# Fitting a minibinder to a Thermotoga S4 domain

An arginine in a loop stood out at the binding site on the target, an RNA-binding S4 domain-containing protein from Thermotoga. Two helices of an 81-residue minibinder, and the loop between them, all met this one residue. Every structure and binding effect described here was computed rather than measured, and should be read as a prediction.

Target sequence: MRLDLFLKISVVKRRTIAQKLLKGQRVLVNGRPAKASYEVKDGDIVEVFLPTKKIILRVVGNGGYEILSEERVSKPF

Starting binder sequence: QNITKEEIWDVVMQDAERTIFGEEEEDSEDDVAAFELAMELQEQAREPLSKLKKIVKEYAKKHPGAFSERFKSLVEALENQ

Backbone model:
Amino acid sequence: MRLDLFLKISVVKRRTIAQKLLKGQRVLVNGRPAKASYEVKDGDIVEVFLPTKKIILRVVGNGGYEILSEERVSKPF
Amino acid sequence: QNITKEEIWDVVMQDAERTIFGEEEEDSEDDVAAFELAMELQEQAREPLSKLKKIVKEYAKKHPGAFSERFKSLVEALENQ
């Protein structure tokens, strides 16, 4: 499953938002920025840096996921 | 009536959260405007308050249907300063 589709179904419900997160390097797979075309694998750790929160997921099987953590982003001022 | 960076942040991020986690399948410009504004605000957070006010007003003008009533009230207050 492509990473952009995985993000759409797991975190952000909208393909456009998933694409914008990836373009902005706001998504890490196993600690490294990844492209929208990356094929997710069982056990991959996906970190998503939204403006409002940081979410860490583990990929489970083909297109499944497990939320490992959710943390609100602090105001920068 | 001074609107602070914190007030702008709170209102913008509230709208962005609805956009990010909502059950919408529509990928229109208006559907993601709140998310785009939140990303820009985060990147511009160190800029003067006057610049943040400009950014917010620009998004409101371009996307009149994209934001909450709370956001519209904020923009009205900014326009009255």

That arginine was target Arg14. The binder's first helix also covered target Val12 and Leu50 and reached the target's tail, Lys75 to Phe77. Its second helix lay against target Thr16, Ile17, Lys20 and Arg26. Each variant was made from, and compared with, the working design, meaning the best one up to that point.

## The first helix and the target's tail

W9D with M13L was flagged for a predicted loss of affinity. Binder Trp9 had rested against target Lys75, Pro76 and Phe77, whereas the small, charged Asp reached only Phe77. Binder Leu13 kept the methionine's contacts with target Pro51 and Thr52 and added Pro76 and Phe77, but binder Asp10 lost its salt bridge to target Lys75. The leucine probably could not make up for the missing indole ring.

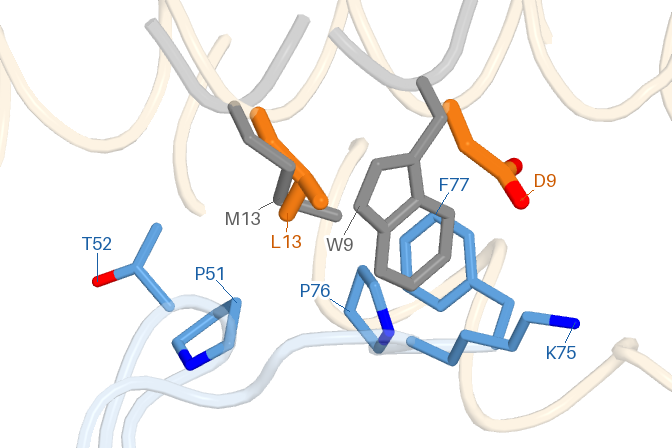
W9D and M13L beside target Pro51, Thr52, Lys75, Pro76 and Phe77, with old side chains gray, new ones orange and target residues blue. In every panel, a dashed line is a polar contact in that particular model; the text goes by what most predictions agree on, which may be fewer bonds.

## The binder's loop at target Arg14

The binder with E26G was a stronger predicted hit and became the working design. Binder Glu26 had only grazed target Arg14, while Gly26 hydrogen-bonded to it through the backbone. Binder Asp27 gained hydrogen bonds to target Thr16, and binder Glu29 formed a salt bridge with target Lys20. Glycine allows backbone angles that other residues disfavor, which may have let the loop settle closer.

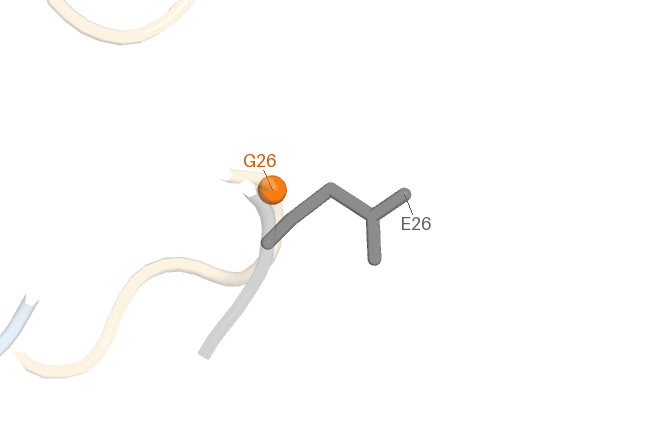
The E26G replacement in close-up.

For E25L with D27N, the computed verdict was destabilizing for binding. Binder position 25 only brushed target Arg14 in either form. Binder Asp27 had hydrogen-bonded to the backbone of target Arg15 and Thr16, but Asn held no lasting contact, and the bond from binder Gly26 went too. A carboxylate suits the exposed backbone NH groups at the start of a helix, so losing the charge was a plausible cause.

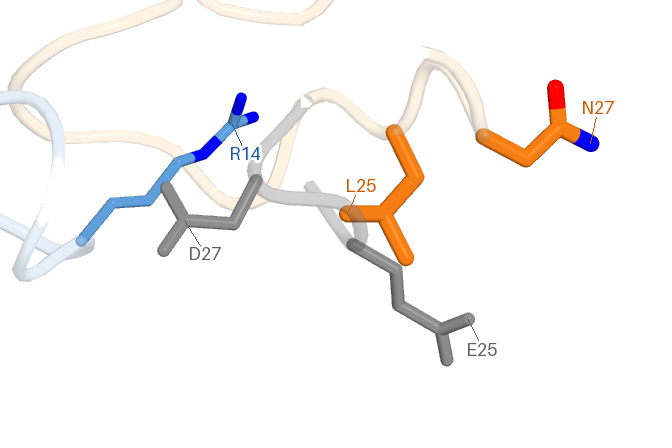
E25L and D27N near target Arg14, with the old binder laid onto the new pose.

## The hydrophobic center

Under F21W and D27Y, predicted affinity went down sharply. Binder Phe21 had nestled among target Val11, Leu50, Lys53 and Ile55, and the larger Trp kept only Leu50 and Lys53. Binder Tyr27 retained none of the aspartate's hydrogen bonds. Hydrophobic packing and polar anchoring suffered together, so neither replacement could be blamed alone.

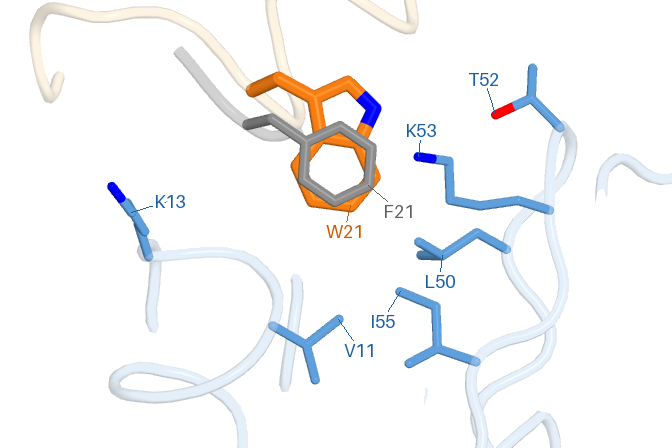
F21W among target Val11, Leu50, Lys53 and Ile55.

The modeled grip of the V32W variant loosened greatly. Binder Val32 had sat against target Thr16 and Ile17, and Trp reached Arg14 and Lys20 as well. However, binder Glu17, Thr19 and Phe21 lost their respective contacts with target Lys53, Arg14 and Ile55. The bulky ring seemed to win its own contacts by displacing the neighboring helix.

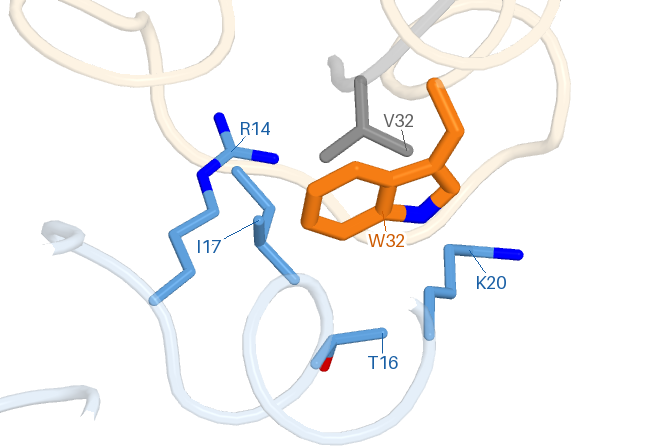
V32W beside target Arg14, Thr16, Ile17 and Lys20.

With T19W and F21V, predicted binding deteriorated severely relative to the working design. Binder position 19 traded a backbone hydrogen bond to target Arg14 for packing against target Ile17. Binder Val21 gave up the whole patch that Phe had covered and merely skimmed target Lys13. Valine was probably too short to do the ring's job.

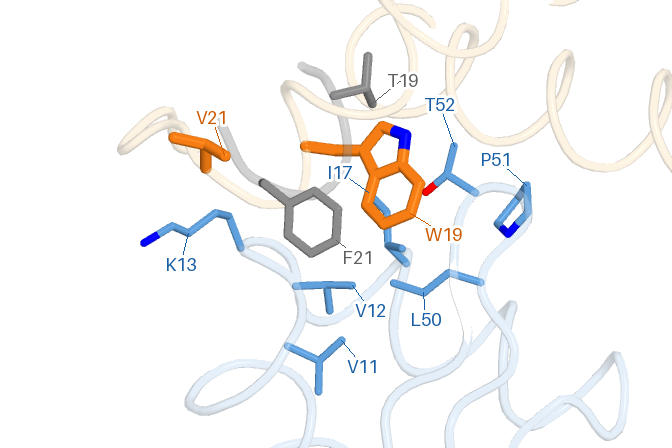
T19W and F21V with target Val11, Lys13, Ile17 and Leu50.

## The third helix and the start of the first

K51S was flagged as making little difference to predicted affinity and was not kept. Binder position 51, in the third helix, had no stable contact with the target as Lys or Ser. A salt bridge from binder Glu24 to target Arg14 disappeared at no evident cost.

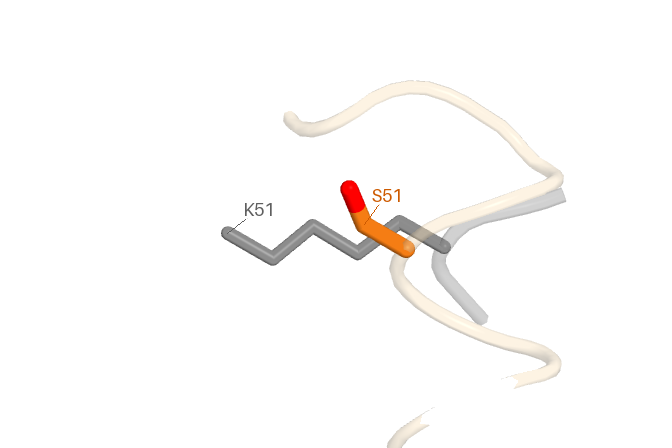
The K51S replacement in close-up.

The binder with E6A was predicted to be a comparable hit to the working design, which stayed as it was. Binder Glu6 had lain against target Lys75 and Phe77 and paired with the lysine's charge, while Ala hardly reached either. Salt bridges at an interface's rim compete with water, which might explain why this one was dispensable.

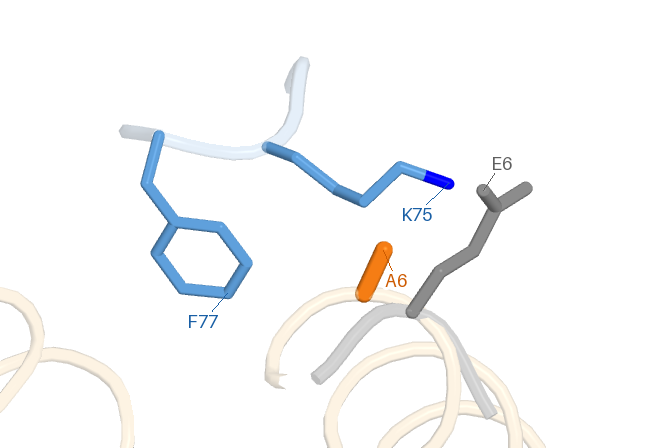
E6A beside target Lys75 and Phe77.

## The second helix at target Lys20 and Arg26

For E36D with M39I, the computed verdict was stabilizing for binding, and both joined E26G in the working design. Binder Asp36 kept the salt bridge to target Lys20 without the glutamate's packing. Binder Ile39, like Met, leaned on target Arg26 and Pro51. Binder Ile20 gained contact with target Pro51, although binder Glu29 lost its salt bridge and Asp27 its own backbone's bond to target Thr16. Shorter, less flexible side chains may have been cheaper to hold in place, but their separate effects were unknown.

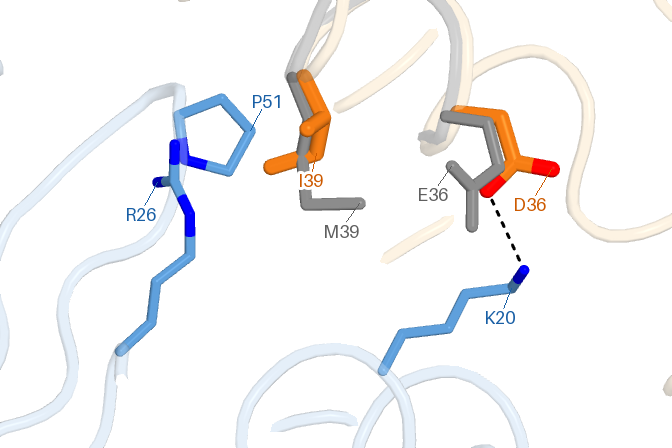
E36D and M39I with target Lys20, Arg26 and Pro51.

## The loop and the helices around it

Under G26E and D27E, predicted affinity went down. Restoring Glu at binder position 26 removed the backbone bond to target Arg14. Binder Glu27 still hydrogen-bonded to target Thr16, but no longer packed against it or reached its backbone. Since the charge at binder position 27 was unchanged, side-chain length may have mattered there too.

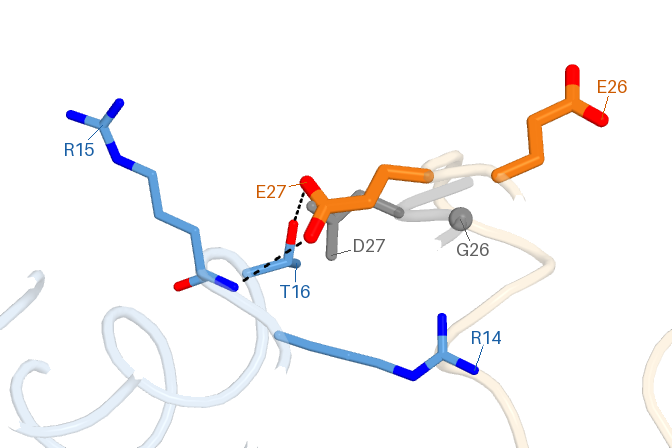
G26E and D27E near target Arg14, Arg15 and Thr16.

The modeled grip of the variant with E25Y and D27W loosened. Neither aromatic found a steady partner, so the binder lost its faint touch from Glu25 and the bonds from Asp27 to target Thr16. Binder Glu29 took over from Gly26 in making a backbone bond to target Arg14, suggesting a loop that had rearranged without recovering its hold.

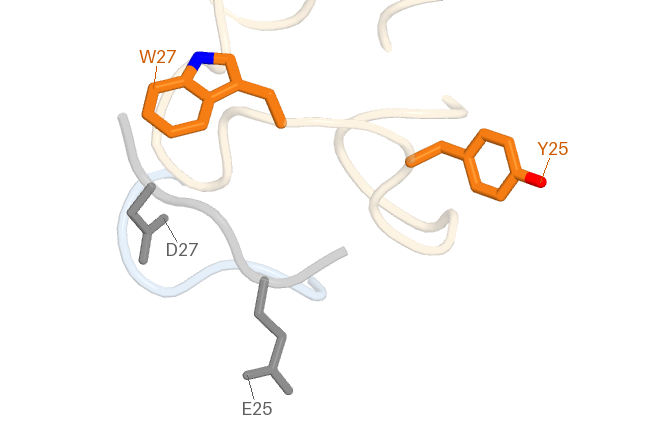
E25Y and D27W, with the old binder laid onto the new pose.

With I20V and G26D, predicted binding deteriorated steeply. Binder Val20 kept the isoleucine's contacts with target Val12 and Leu50 but exchanged Pro51 for Ile17. Binder Asp26 preserved the backbone bond to target Arg14, so that bond did not strictly require glycine. Binder Asp27 lost its bond to the backbone of target Thr16, while new salt bridges appeared elsewhere. These mixed changes did not explain so large a drop.

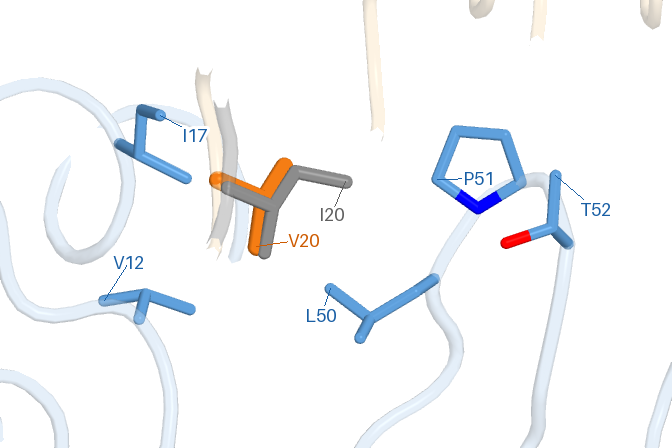
I20V among target Val12, Ile17, Leu50 and Pro51.

G26Q was flagged for a predicted loss of affinity. Binder Gln26 made only glancing contact with target Arg14 in place of the glycine's hydrogen bond, and binder Asp27 again let go of the backbone of target Thr16. Because this lone replacement was uncharged, it suggested that glycine's advantage lay in its size or flexibility, beyond the removal of a negative charge.

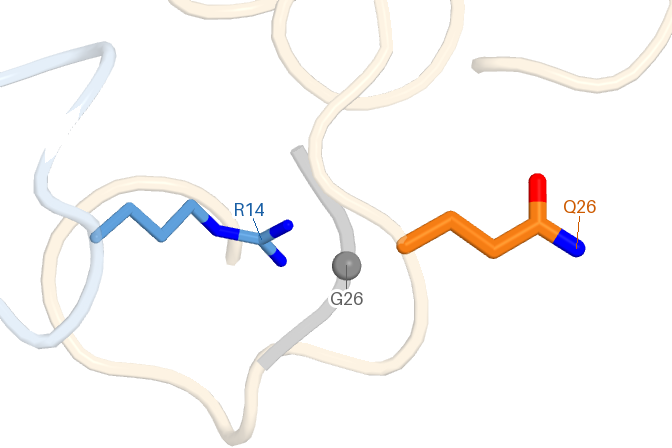
G26Q beside target Arg14.

The binder with A16K was a weaker predicted hit than the working design. Binder Ala16 had scarcely met target Thr52, and Lys formed a hydrogen bond to it. Yet binder Ile20 came away from target Leu50 and Pro51, and binder Phe21 from target Lys53. The new polar contact apparently cost more in packing than it returned.

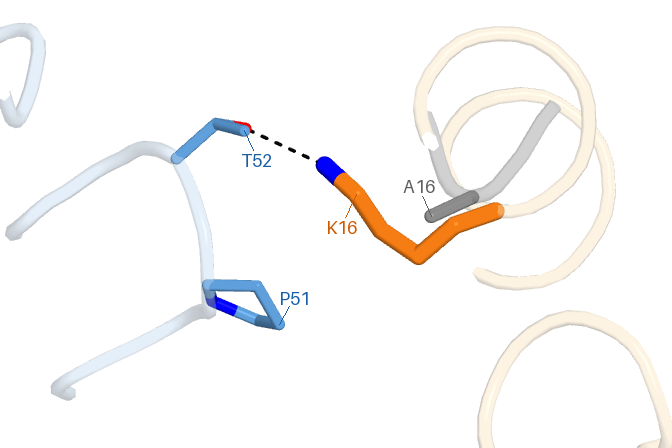
A16K near target Pro51 and Thr52.

For G26P with I39F, the computed verdict was strongly destabilizing for binding. Binder Pro26, rigid and lacking a backbone NH, lost the bond to target Arg14. Binder Phe39 added target Leu21 and Leu50 to the isoleucine's contacts, but binder Phe35 slipped off target Pro51, and binder Phe21 off target Ile55. A stiffened loop and a crowded center could both have contributed.

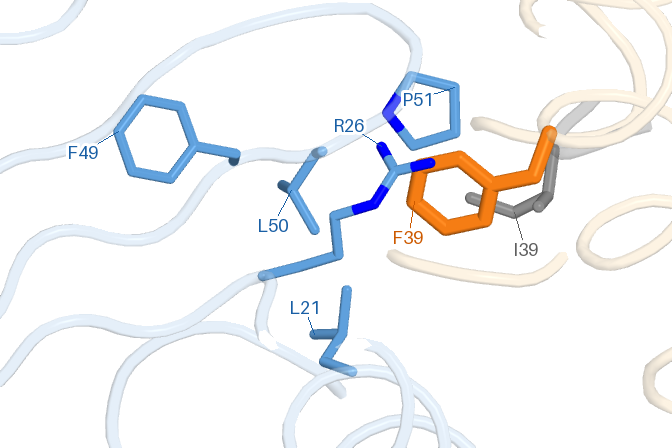
I39F among target Leu21, Arg26, Leu50 and Pro51.

## Acidic side chains facing target Arg14 and Thr52

Under E24D, predicted affinity held about steady, and the replacement was not carried forward. Binder Glu24 had formed a salt bridge with target Arg14, whereas the shorter Asp only grazed target Lys13 and Arg14. As in the K51S variant, this bridge appeared to be worth little.

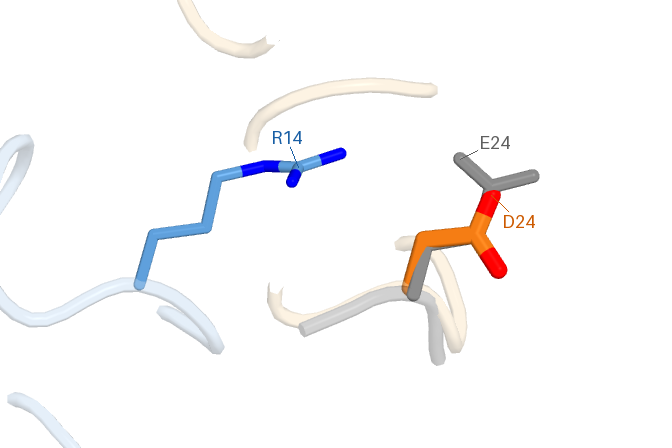
E24D beside target Arg14.

The modeled grip of the variant with E17D and D31E loosened. Binder position 17 still packed against and hydrogen-bonded to target Thr52, and binder position 31 still only brushed target Arg14, so the direct contacts did not explain the result. Binder Ile20 and Gln42 both lost their packing against target Pro51, perhaps through a small shift of the helices.

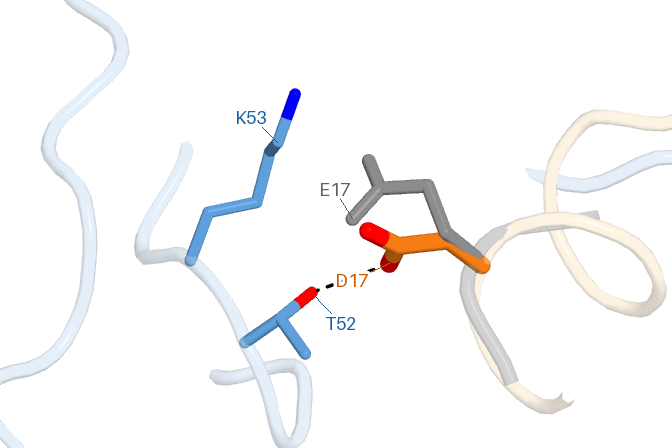
E17D near target Thr52 and Lys53.

## The whole interface

The best design overall carried E26G, E36D and M39I. It was predicted to bind far better than the starting binder, and its interface was modeled with confidence.

Final binder sequence: QNITKEEIWDVVMQDAERTIFGEEEGDSEDDVAAFDLAIELQEQAREPLSKLKKIVKEYAKKHPGAFSERFKSLVEALENQ

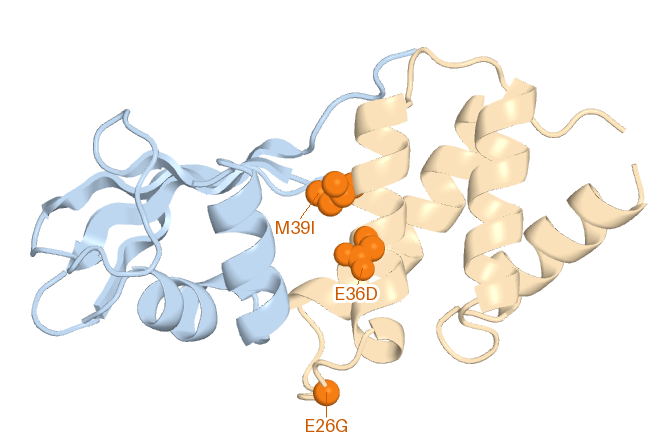
The final complex, with the target pale blue, the binder pale orange and the replacements E26G, E36D and M39I as orange spheres.

The predictions favored a closely fitted hydrophobic center, with binder Ile20 and Phe21 around target Leu50, a compact binder Val32 against target Thr16 and Ile17, and binder Phe35 and Ile39 on target Pro51. Binder Asp36, favored together with Ile39, supplied a negative charge for target Lys20, and binder Trp9 spread its ring along the target's tail. Most of these preferences were inferred from paired replacements, and that for binder Phe35 from contacts alone.

In the binder's loop, the predictions favored glycine at position 26 beside target Arg14, followed by a short, acidic Asp27 at target Thr16, although Asp27 was never replaced alone. Binder positions 6, 24 and 51 tolerated the replacements tried. The changes to avoid were adding a side chain at binder position 26, giving up the aspartate next to it, and adding bulk at binder positions 16 or 32, where new contacts came at the expense of existing packing.